Replacements in an antibody Fv directed at a phosphotyrosine protein phosphatase

The target is a phosphotyrosine protein phosphatase from Flavobacteriia.

Target sequence: MMSYNYLFICSANKDRSKTAEDYFSTQYPNLNFESAGTNKVICDQLGTNYITLKKIENAYKIFVMENKHRDAIQKTFGYQHYNKIIVLNIKDVYQYGSKDLIDVLEKNVQIDY

Starting Fv, numbered sequentially along each chain: VH: QVQLQESGPGLVAPSQSLSITCTVSGFSLTEESVNWVRQPPGKGLEWLGMIRWNGDENYNSALKSRLSISKDNSKSQVFLKMNSLHTDDTARYYCARGSVIGLDYWGQGTTLTVSS VL: DIVLTQSPASLSASVGETVTITCRASGNIGKVLAWYQQKQGKSPQLLVYYTSNLEDGVPSRFSGSGSGTQYSLKINSLQPDDFGSYYCQHGVRFLRTFGGGTKLEIK

Modelled complex:
């Protein structure tokens, strides 16, 4: 059994990336999904997960919502992970768990299994 | 205007097969998923399966050996086939649009009676 | 497979009362739970999705809550139009199961 770890990234780890982690975990219970945010101040204020080198290194694929999230990862941890970063181009206009957000996630995230 | 409409044979004998068509309008089958749900007279709702926007199919595990769902995107039609009918399959059959988080538009349903 | 147990199976209440219907799952459903209303002779209608999100056009007197295996639908200040049957439904593993239903009747 392959040990695939998928990591979803947005700024605050409140709406987009957290929805992705929770939703895909319910649909693919045999796979591992995590999420984190790139803005440490906001993540600390909300009690959400800030990105760590360990999460980045353990990920099989890293799905970022926007280019700025990829840029933040590369600024913080360097460019050695660029081959596993996929930019989804999902704008910050969705609430956690909304139908429209889940719809765009399903259509844009490809899960290898 | 999102609409779904079921059409089926009405009456079928036991051991035969059922074929019901869901004709949709107001949305594309390449963008939305369609589900089949049935309701026996006086009883609750039972999910049968779905066909997703990408063509993936998922079925009620208790019934999947007898079910097949397919679609024709260009005709805006979704098809439910069920084999080996018995009287317990008597129900109103609905098609409904939506993802796994909720079915937001429903057809009126069509009644199937399975009787000798 | 996950089984949903709705309670109560039937409920009598008066206009203006507040009622709560519960849905218990046999396993964790991760908030992927919807509520439907079905009036006699009509197709079901989506009320709530993903535990607590109201479908467009649903009055705010409806609210959903829960996590893990325990979920509830609350209807504040019942109106005549609220009487009918209510169903919960999960959507984990791209599968779905409905609860057994709750019939809400006028007292």
């Amino acid at each position: 059994m392959m040990s695939y770890n998928y990591l979803f990234i947005c700024s605050a780890n409140k709406d987009r990336s957290k929805t992705a982690e929770d939703y895909f975990s319910t649909q693919y219970p045999n796979l591992n999904f995590e999420s984190a945010g790139t803005n440490k101040v906001i993540c600390d204020q909300l009690g959400t997960n800030y990105i760590t080198l360990k999460k980045i290194e353990n990920a099989y694929k890293i799905f970022v919502m926007e280019n700025k999230h990829r840029d933040a990862i590369q600024k913080t941890f360097g460019y050695q992970h660029y081959n596993k970063i996929i930019v989804l181009n999902i704008k910050d206009v969705y609430q956690y768990g909304s139908k429209d957000l889940i719809d765009v996630l399903e259509k844009n995230v490809q899960i290898d299994y | 205007q999102v609409q779904l409409q079921e059409s089926g044979p009405g009456l079928v004998a036991p051991s035969q097969s059922l074929s019901i068509t869901c004709t949709v309008s107001g949305f594309s089958l390449t963008e939305e998923s369609v589900n089949w749900v049935r309701q026996p007279p006086g009883k609750g709702l039972e999910w049968l399966g779905m066909i997703r926007w990408n063509g993936d199919e998922n079925y009620n595990s208790a019934l999947k050996s007898r079910l097949s769902i397919s679609k024709d995107n260009s005709k805006s039609q979704v098809f439910l086939k069920m084999n080996s009918l018995h009287t317990d399959d008597t129900a109103r059959y609905y098609c409904a649009r939506g993802s796994v988080i909720g079915l937001d538009y429903w057809g009126q349903g069509t009644t199937l009676t399975v009787s000798s | 497979d996950i089984v949903l147990t709705q309670s109560p199976a039937s409920l009598s209440a008066s206009v203006g009362e507040t009622v709560t219907i519960t849905c218990r799952a046999s396993g964790n459903i991760g908030k992927v739970l919807a509520w439907y209303q079905q009036k006699q002779g009509k197709s079901p209608q989506l009320l709530v999705y993903y535990t607590s999100n109201l479908e467009d056009g649903v009055p705010s007197r409806f609210s959903g809550s829960g996590s893990g295996t325990q979920y509830s639908l609350k209807i504040n200040s019942l109106q005549p139009d609220d009487f009918g049957s209510y169903y919960c439904q999960h959507g984990v593993r791209f599968l779905r199961t409905f609860g057994g239903g709750t019939k809400l009747e006028i007292k």

Every structure and outcome here is a computed prediction, with nothing measured in the laboratory.

1. The VL V32F+G91-independent paired mutant, VL V32F+F94V, is predicted to associate far less readily than the starting Fv, which remains the working design. Originally, VL Val32 lies against target Thr26, while VL Phe94 contacts target Gln27 and Tyr28 and hydrogen-bonds to Gln27 through its backbone. The mutant cannot be placed reliably, so crowding at position 32 and lost aromatic surface at 94 are only possible causes.

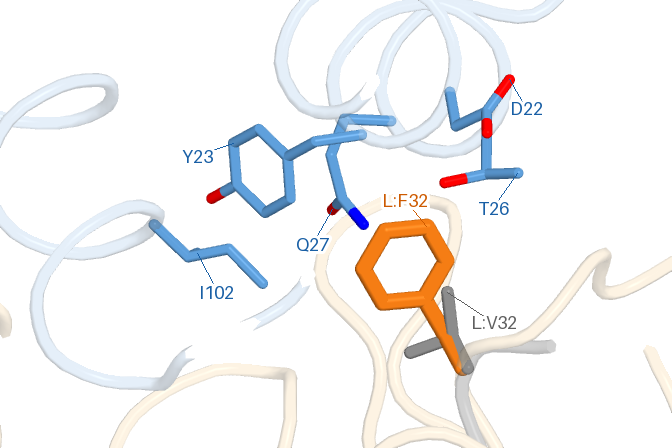
VL V32F, with the old side chain gray, the new one orange, and target Asp22, Tyr23, Thr26, Gln27 and Ile102 blue. Here and below, any dashes link polar atoms that lie close in one sampled model; the discussion ignores those that don't recur across predictions.

2. Carrying VH S99L + VL R93Q, the Fv is predicted to be a stronger binder, and it becomes the working design. VH Ser99 in CDR-H3 has no steady contact, whereas leucine reaches target Ile102 and Asp103, plausibly burying more surface. VL Gln93 keeps arginine's backbone hydrogen bonds to target Thr26 and Gln27 and its contact with Pro29. This pair alone cannot assign the credit.

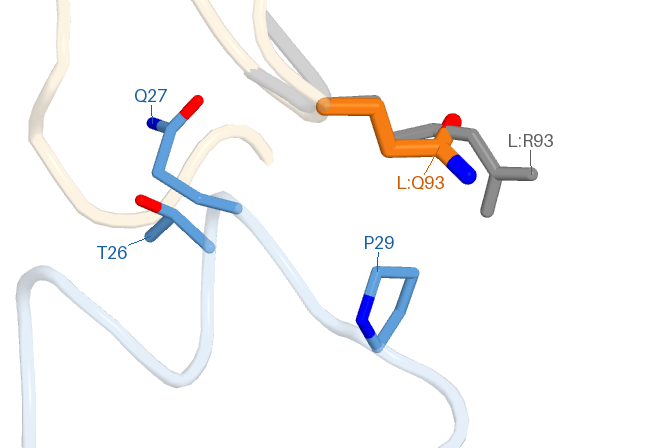
VL R93Q beside target Thr26, Gln27 and Pro29.

3. If VL G30M+G91H is introduced, binding is expected to weaken sharply, and neither replacement is kept. VL Gly30 grazes target Thr26, and the VL Gly91 backbone hydrogen-bonds to target Gln27. Either site may lack room for a large side chain, but the modelled complex is too uncertain to tell.

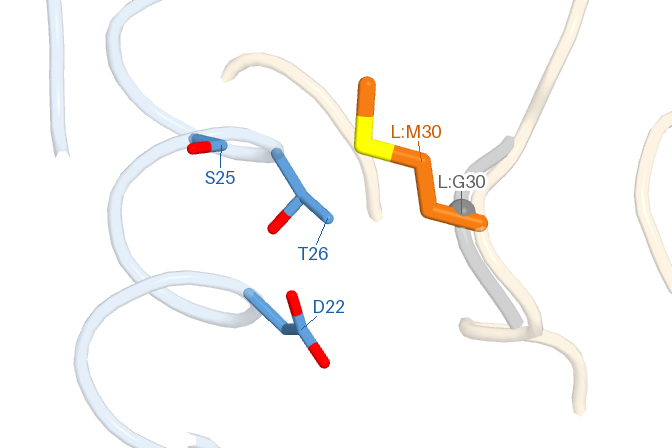
VL G30M beside target Asp22, Ser25 and Thr26.

4. VH I101M + VL F94W brings a large predicted impairment and is dropped. VH Met101 keeps isoleucine's contacts with target Tyr23 and Ile102 but loses Lys99. VL Trp94 retains phenylalanine's contacts and reaches target Glu106, whose salt bridge to VH Arg52 disappears, perhaps disturbed by the larger ring. New contacts from VL Tyr50 and Val92 do not compensate.

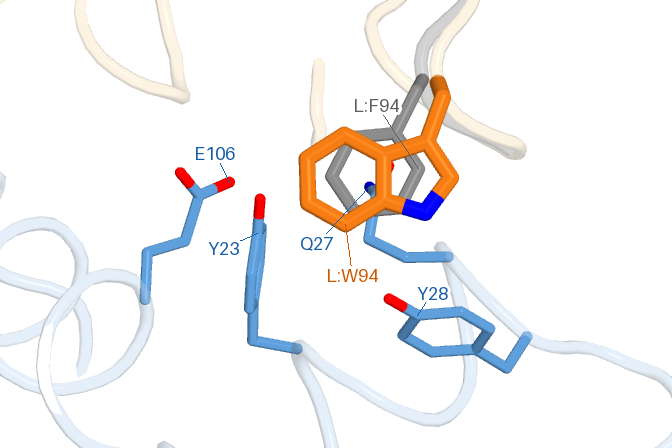
VL F94W beside target Tyr23, Gln27, Tyr28 and Glu106.

5. The VL L33M mutant is modelled to associate about as readily as the working design, which stays unchanged. Neither side chain at this CDR-L1 position makes steady contact with the target, consistent with a neutral exchange.

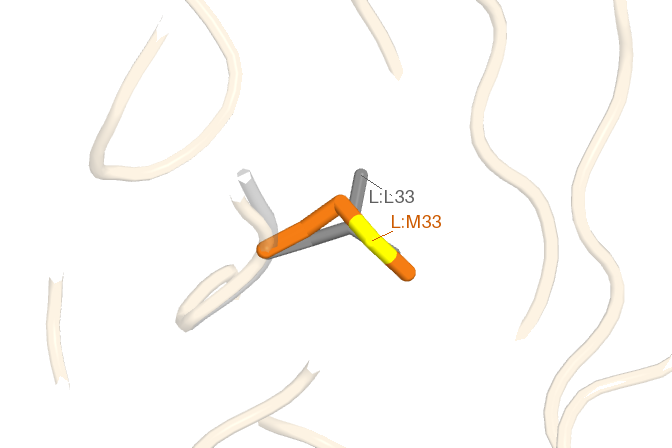
VL L33M, with no target residue near enough to draw.

6. With VL Y50V, the Fv is predicted to be a much weaker binder, so tyrosine stays. This CDR-L2 ring lies against target Tyr96, Gly97 and Ile102. Valine keeps the first two contacts but appears too short for Ile102. The VL Gln93 backbone also loses its hydrogen bond to target Gln27.

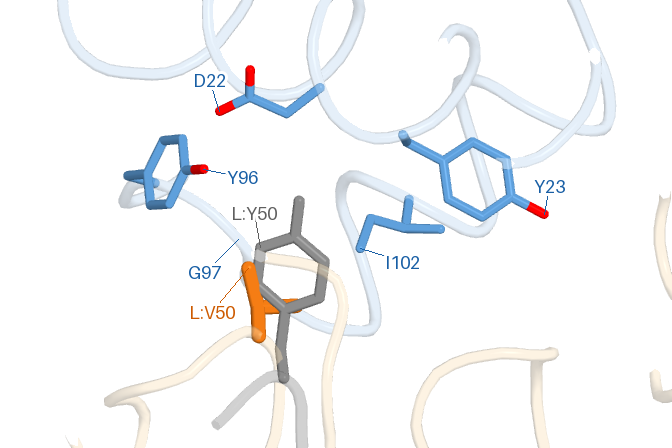
VL Y50V beside target Asp22, Tyr23, Tyr96, Gly97 and Ile102.

7. If VH I101V + VL F94Q is introduced, predicted binding weakens greatly, and the pair is discarded. The shorter VH Val101 keeps target Ile102 but loses Tyr23 and Lys99. VL Gln94 trades packing against target Gln27 and Tyr28 for an extra hydrogen bond to Gln27, while VL Gln93 loses its own bond to that residue. Reduced nonpolar contact at either site could explain the decline.

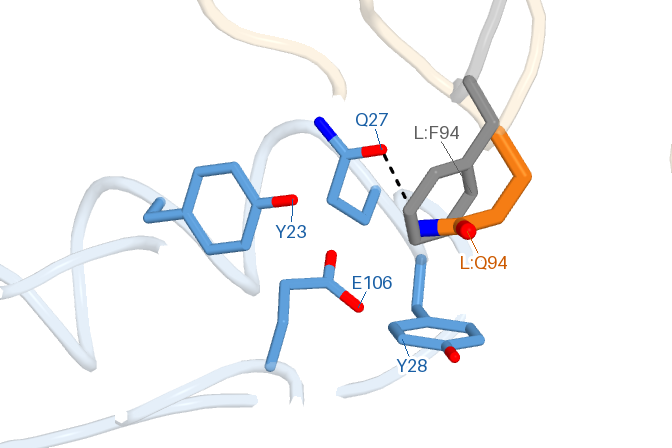
VL F94Q beside target Tyr23, Gln27, Tyr28 and Glu106.

8. VL G30D gives a predicted impairment and is not retained. Aspartate rests against target Thr26, which glycine only brushes. The added contact does not explain the loss, although partly burying an unpaired charge may be costly.

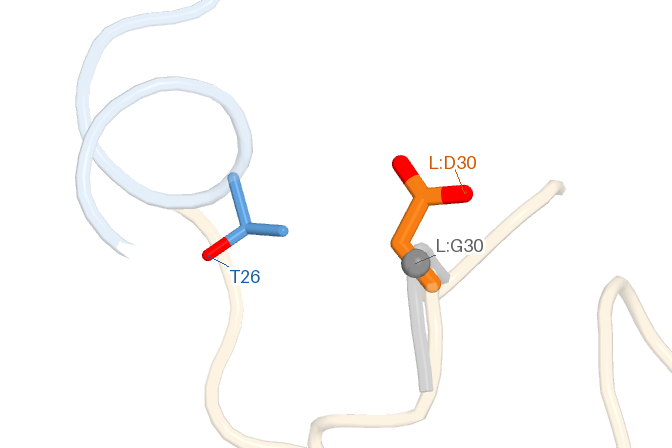
VL G30D beside target Thr26.

9. The VH V100P+L103I mutant is computed to associate more readily and becomes the working design. VH Pro100 keeps valine's contact with target Tyr23 and adds Gln27, and its ring may also stiffen CDR-H3. VH position 103 has no steady target contact before or after, but an indirect contribution cannot be excluded.

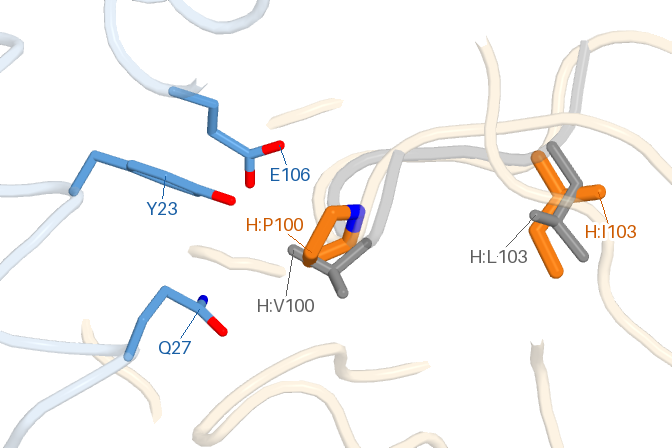
VH V100P+L103I with target Tyr23, Gln27 and Glu106.

10. Carrying VH E32R, the Fv is expected to bind more strongly, and the replacement is carried forward. Glutamate in CDR-H1 sits near the like charge of target Asp103, whereas arginine forms a salt bridge with it. This apparently outweighs arginine's proximity to the positive target Lys107. Elsewhere, VL Val92 gains contact with target Thr26, and VH Ile101 loses target Tyr23.

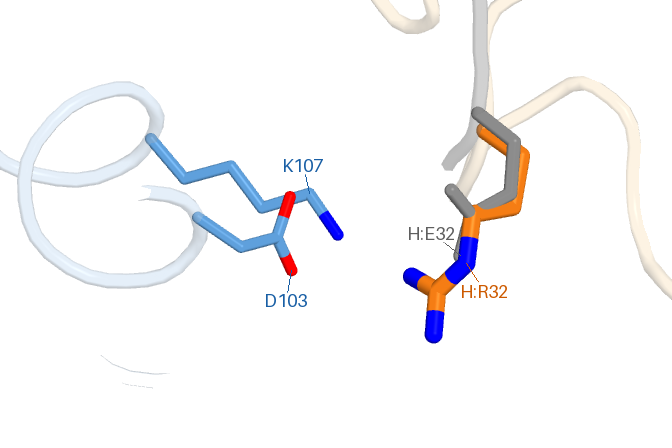
VH E32R beside target Asp103 and Lys107.

11. If VH L99P + VL F94M is introduced, modelled binding falls steeply, and the working design stands. VH Leu99 now lies against target Lys99 and Asp103, whereas proline only skims Ile102 and Asp103. VL Met94 keeps phenylalanine's partners but lacks its flat ring. Among several other shifts, the VH Glu31 backbone loses its hydrogen bond to target Lys107. Either replacement could be responsible.

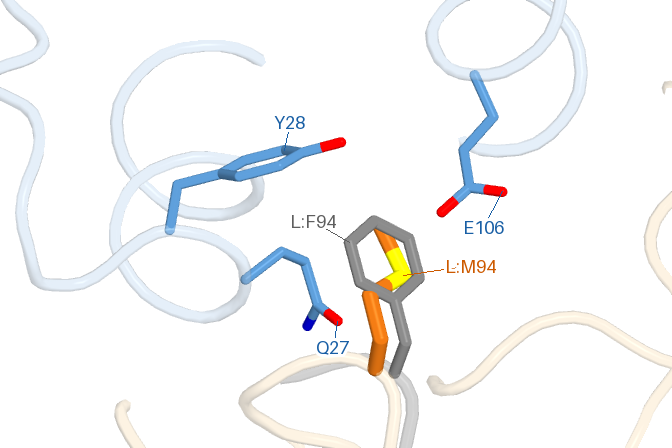
VL F94M beside target Gln27, Tyr28 and Glu106.

12. VH G102L yields a predicted improvement and joins the working design. Glycine makes no steady contact, whereas leucine meets target Lys99, plausibly covering the nonpolar stem of that side chain. VH Ile101 gives up target Lys99 and regains Tyr23, and VL Tyr50 adds a hydrogen bond to target Tyr96.

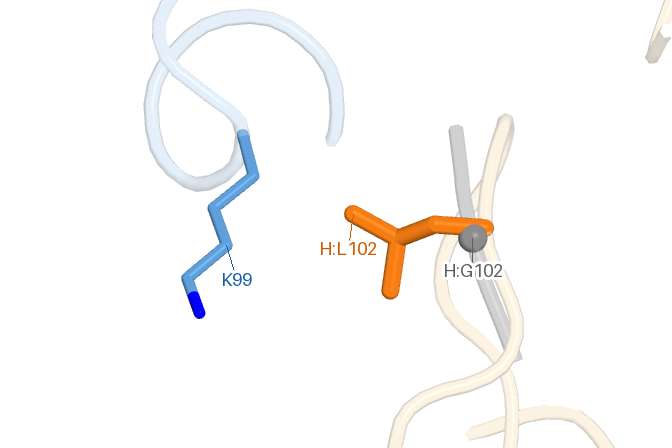
VH G102L beside target Lys99.

13. The VL F94Y mutant is predicted to associate about as readily as the working design and is not adopted. Tyrosine preserves phenylalanine's contacts, reaches target Glu106, and hydrogen-bonds to target Tyr28 and Glu106. These bonds may only repay the cost of removing water from the hydroxyl.

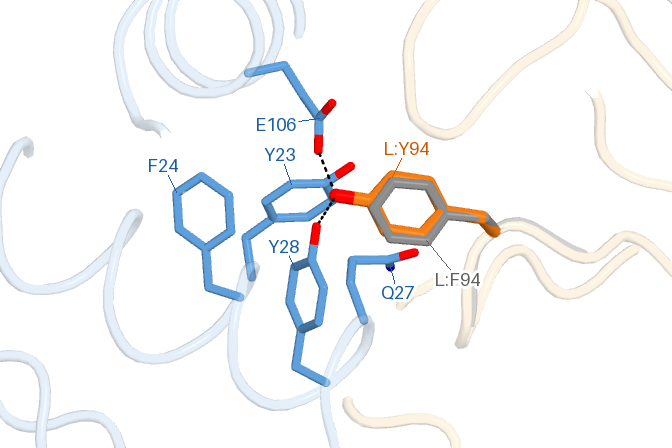
VL F94Y beside target Tyr23, Phe24, Gln27, Tyr28 and Glu106.

14. With VH P100V + VL Q93G, the Fv is computed to be a far weaker binder, and both replacements are rejected. VH Pro100 by now contacts target Tyr23, Ile102, Asp103 and Glu106, while VL Gln93 engages target Thr26, Gln27 and Pro29. No dependable arrangement emerges for the mutant. Both replacements could loosen their loops, although earlier designs accommodate VH Val100.

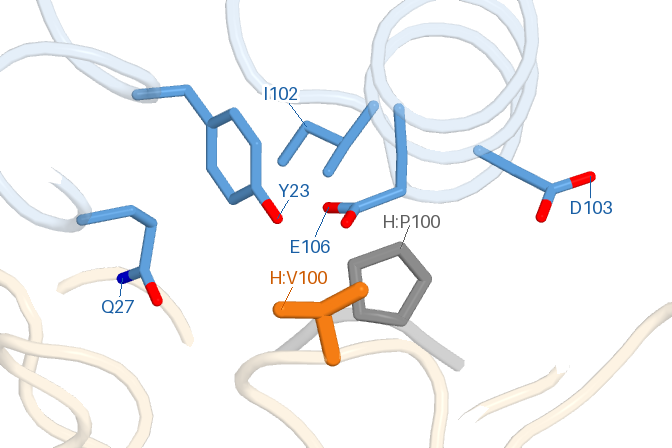
VH P100V beside target Tyr23, Gln27, Ile102, Asp103 and Glu106.

15. If VL Q93R is introduced, binding is expected to stay about the same, and glutamine remains. Both residues make the same backbone hydrogen bonds to target Thr26 and Gln27 and touch Pro29. This reversal suggests that VH S99L supplies the gain in mutant 2.

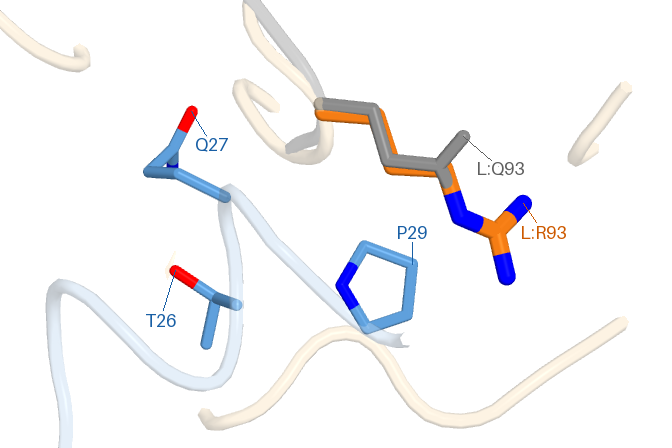
VL Q93R beside target Thr26, Gln27 and Pro29.

16. VH L99V produces a large predicted impairment, so leucine is retained. Leucine sits against target Lys99 and Asp103, whereas valine scarcely reaches that lysine. The position appears to need reach as well as nonpolar character, which also fits the sparse contacts of serine and proline.

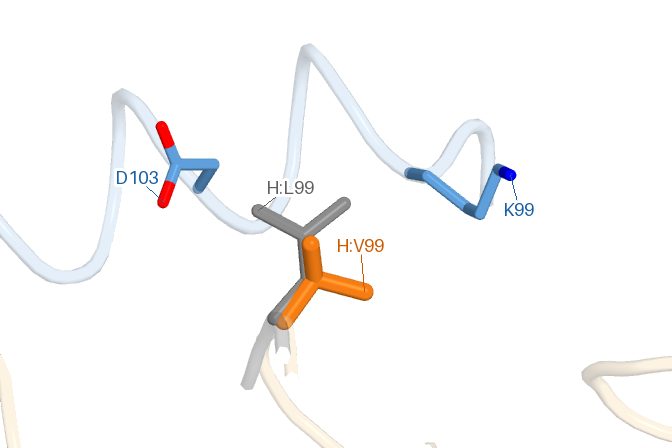
VH L99V beside target Lys99 and Asp103.

The best design overall is mutant 12, which carries VH E32R+S99L+V100P+G102L+L103I and VL R93Q. It is predicted to bind far better than the starting Fv, with a confidently modelled interface.

Final sequence: VH: QVQLQESGPGLVAPSQSLSITCTVSGFSLTERSVNWVRQPPGKGLEWLGMIRWNGDENYNSALKSRLSISKDNSKSQVFLKMNSLHTDDTARYYCARGLPILIDYWGQGTTLTVSS VL: DIVLTQSPASLSASVGETVTITCRASGNIGKVLAWYQQKQGKSPQLLVYYTSNLEDGVPSRFSGSGSGTQYSLKINSLQPDDFGSYYCQHGVQFLRTFGGGTKLEIK

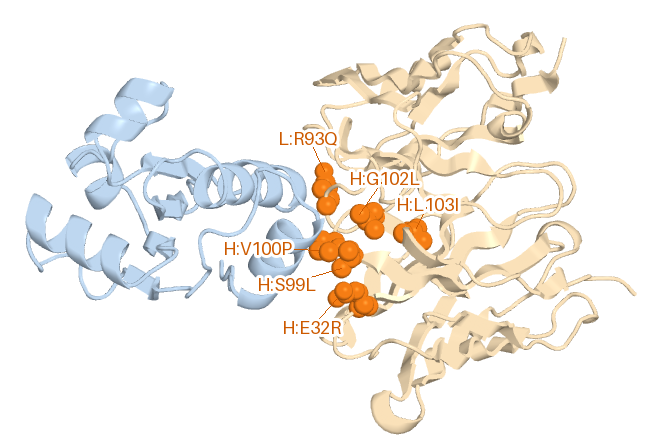
The final complex, with the target pale blue, the Fv pale orange and side chains that differ from the start as orange spheres.

Against this target, the predictions favor a nonpolar CDR-H3, with VH Leu99, Pro100, Ile101 and Leu102 covering target Tyr23, Lys99, Ile102, Asp103 and Glu106. They also favor complementary charges around this patch: VH Arg32 pairs with target Asp103, VH Arg52 with target Glu106, and VL Glu55 with target Lys99. VH Trp53 and the VH Glu31 backbone hold target Lys107.

On VL, the favored residues are tyrosine at 50, against target Tyr96 and Gly97, and phenylalanine or tyrosine at 94, against target Gln27 and Tyr28. Backbone hydrogen bonds from VL 91, 93 and 94 converge on target Gln27, and either glutamine or arginine serves at 93.

Single replacements argue against valine at VH 99 or VL 50 and against acidic residues at VH 32 or VL 30. Bulky residues at VL 30, 32 and 91, glycine at VL 93, substitutes for VH Ile101, and valine, tryptophan, glutamine or methionine at VL 94 also warrant caution, though their predicted losses come only from paired replacements.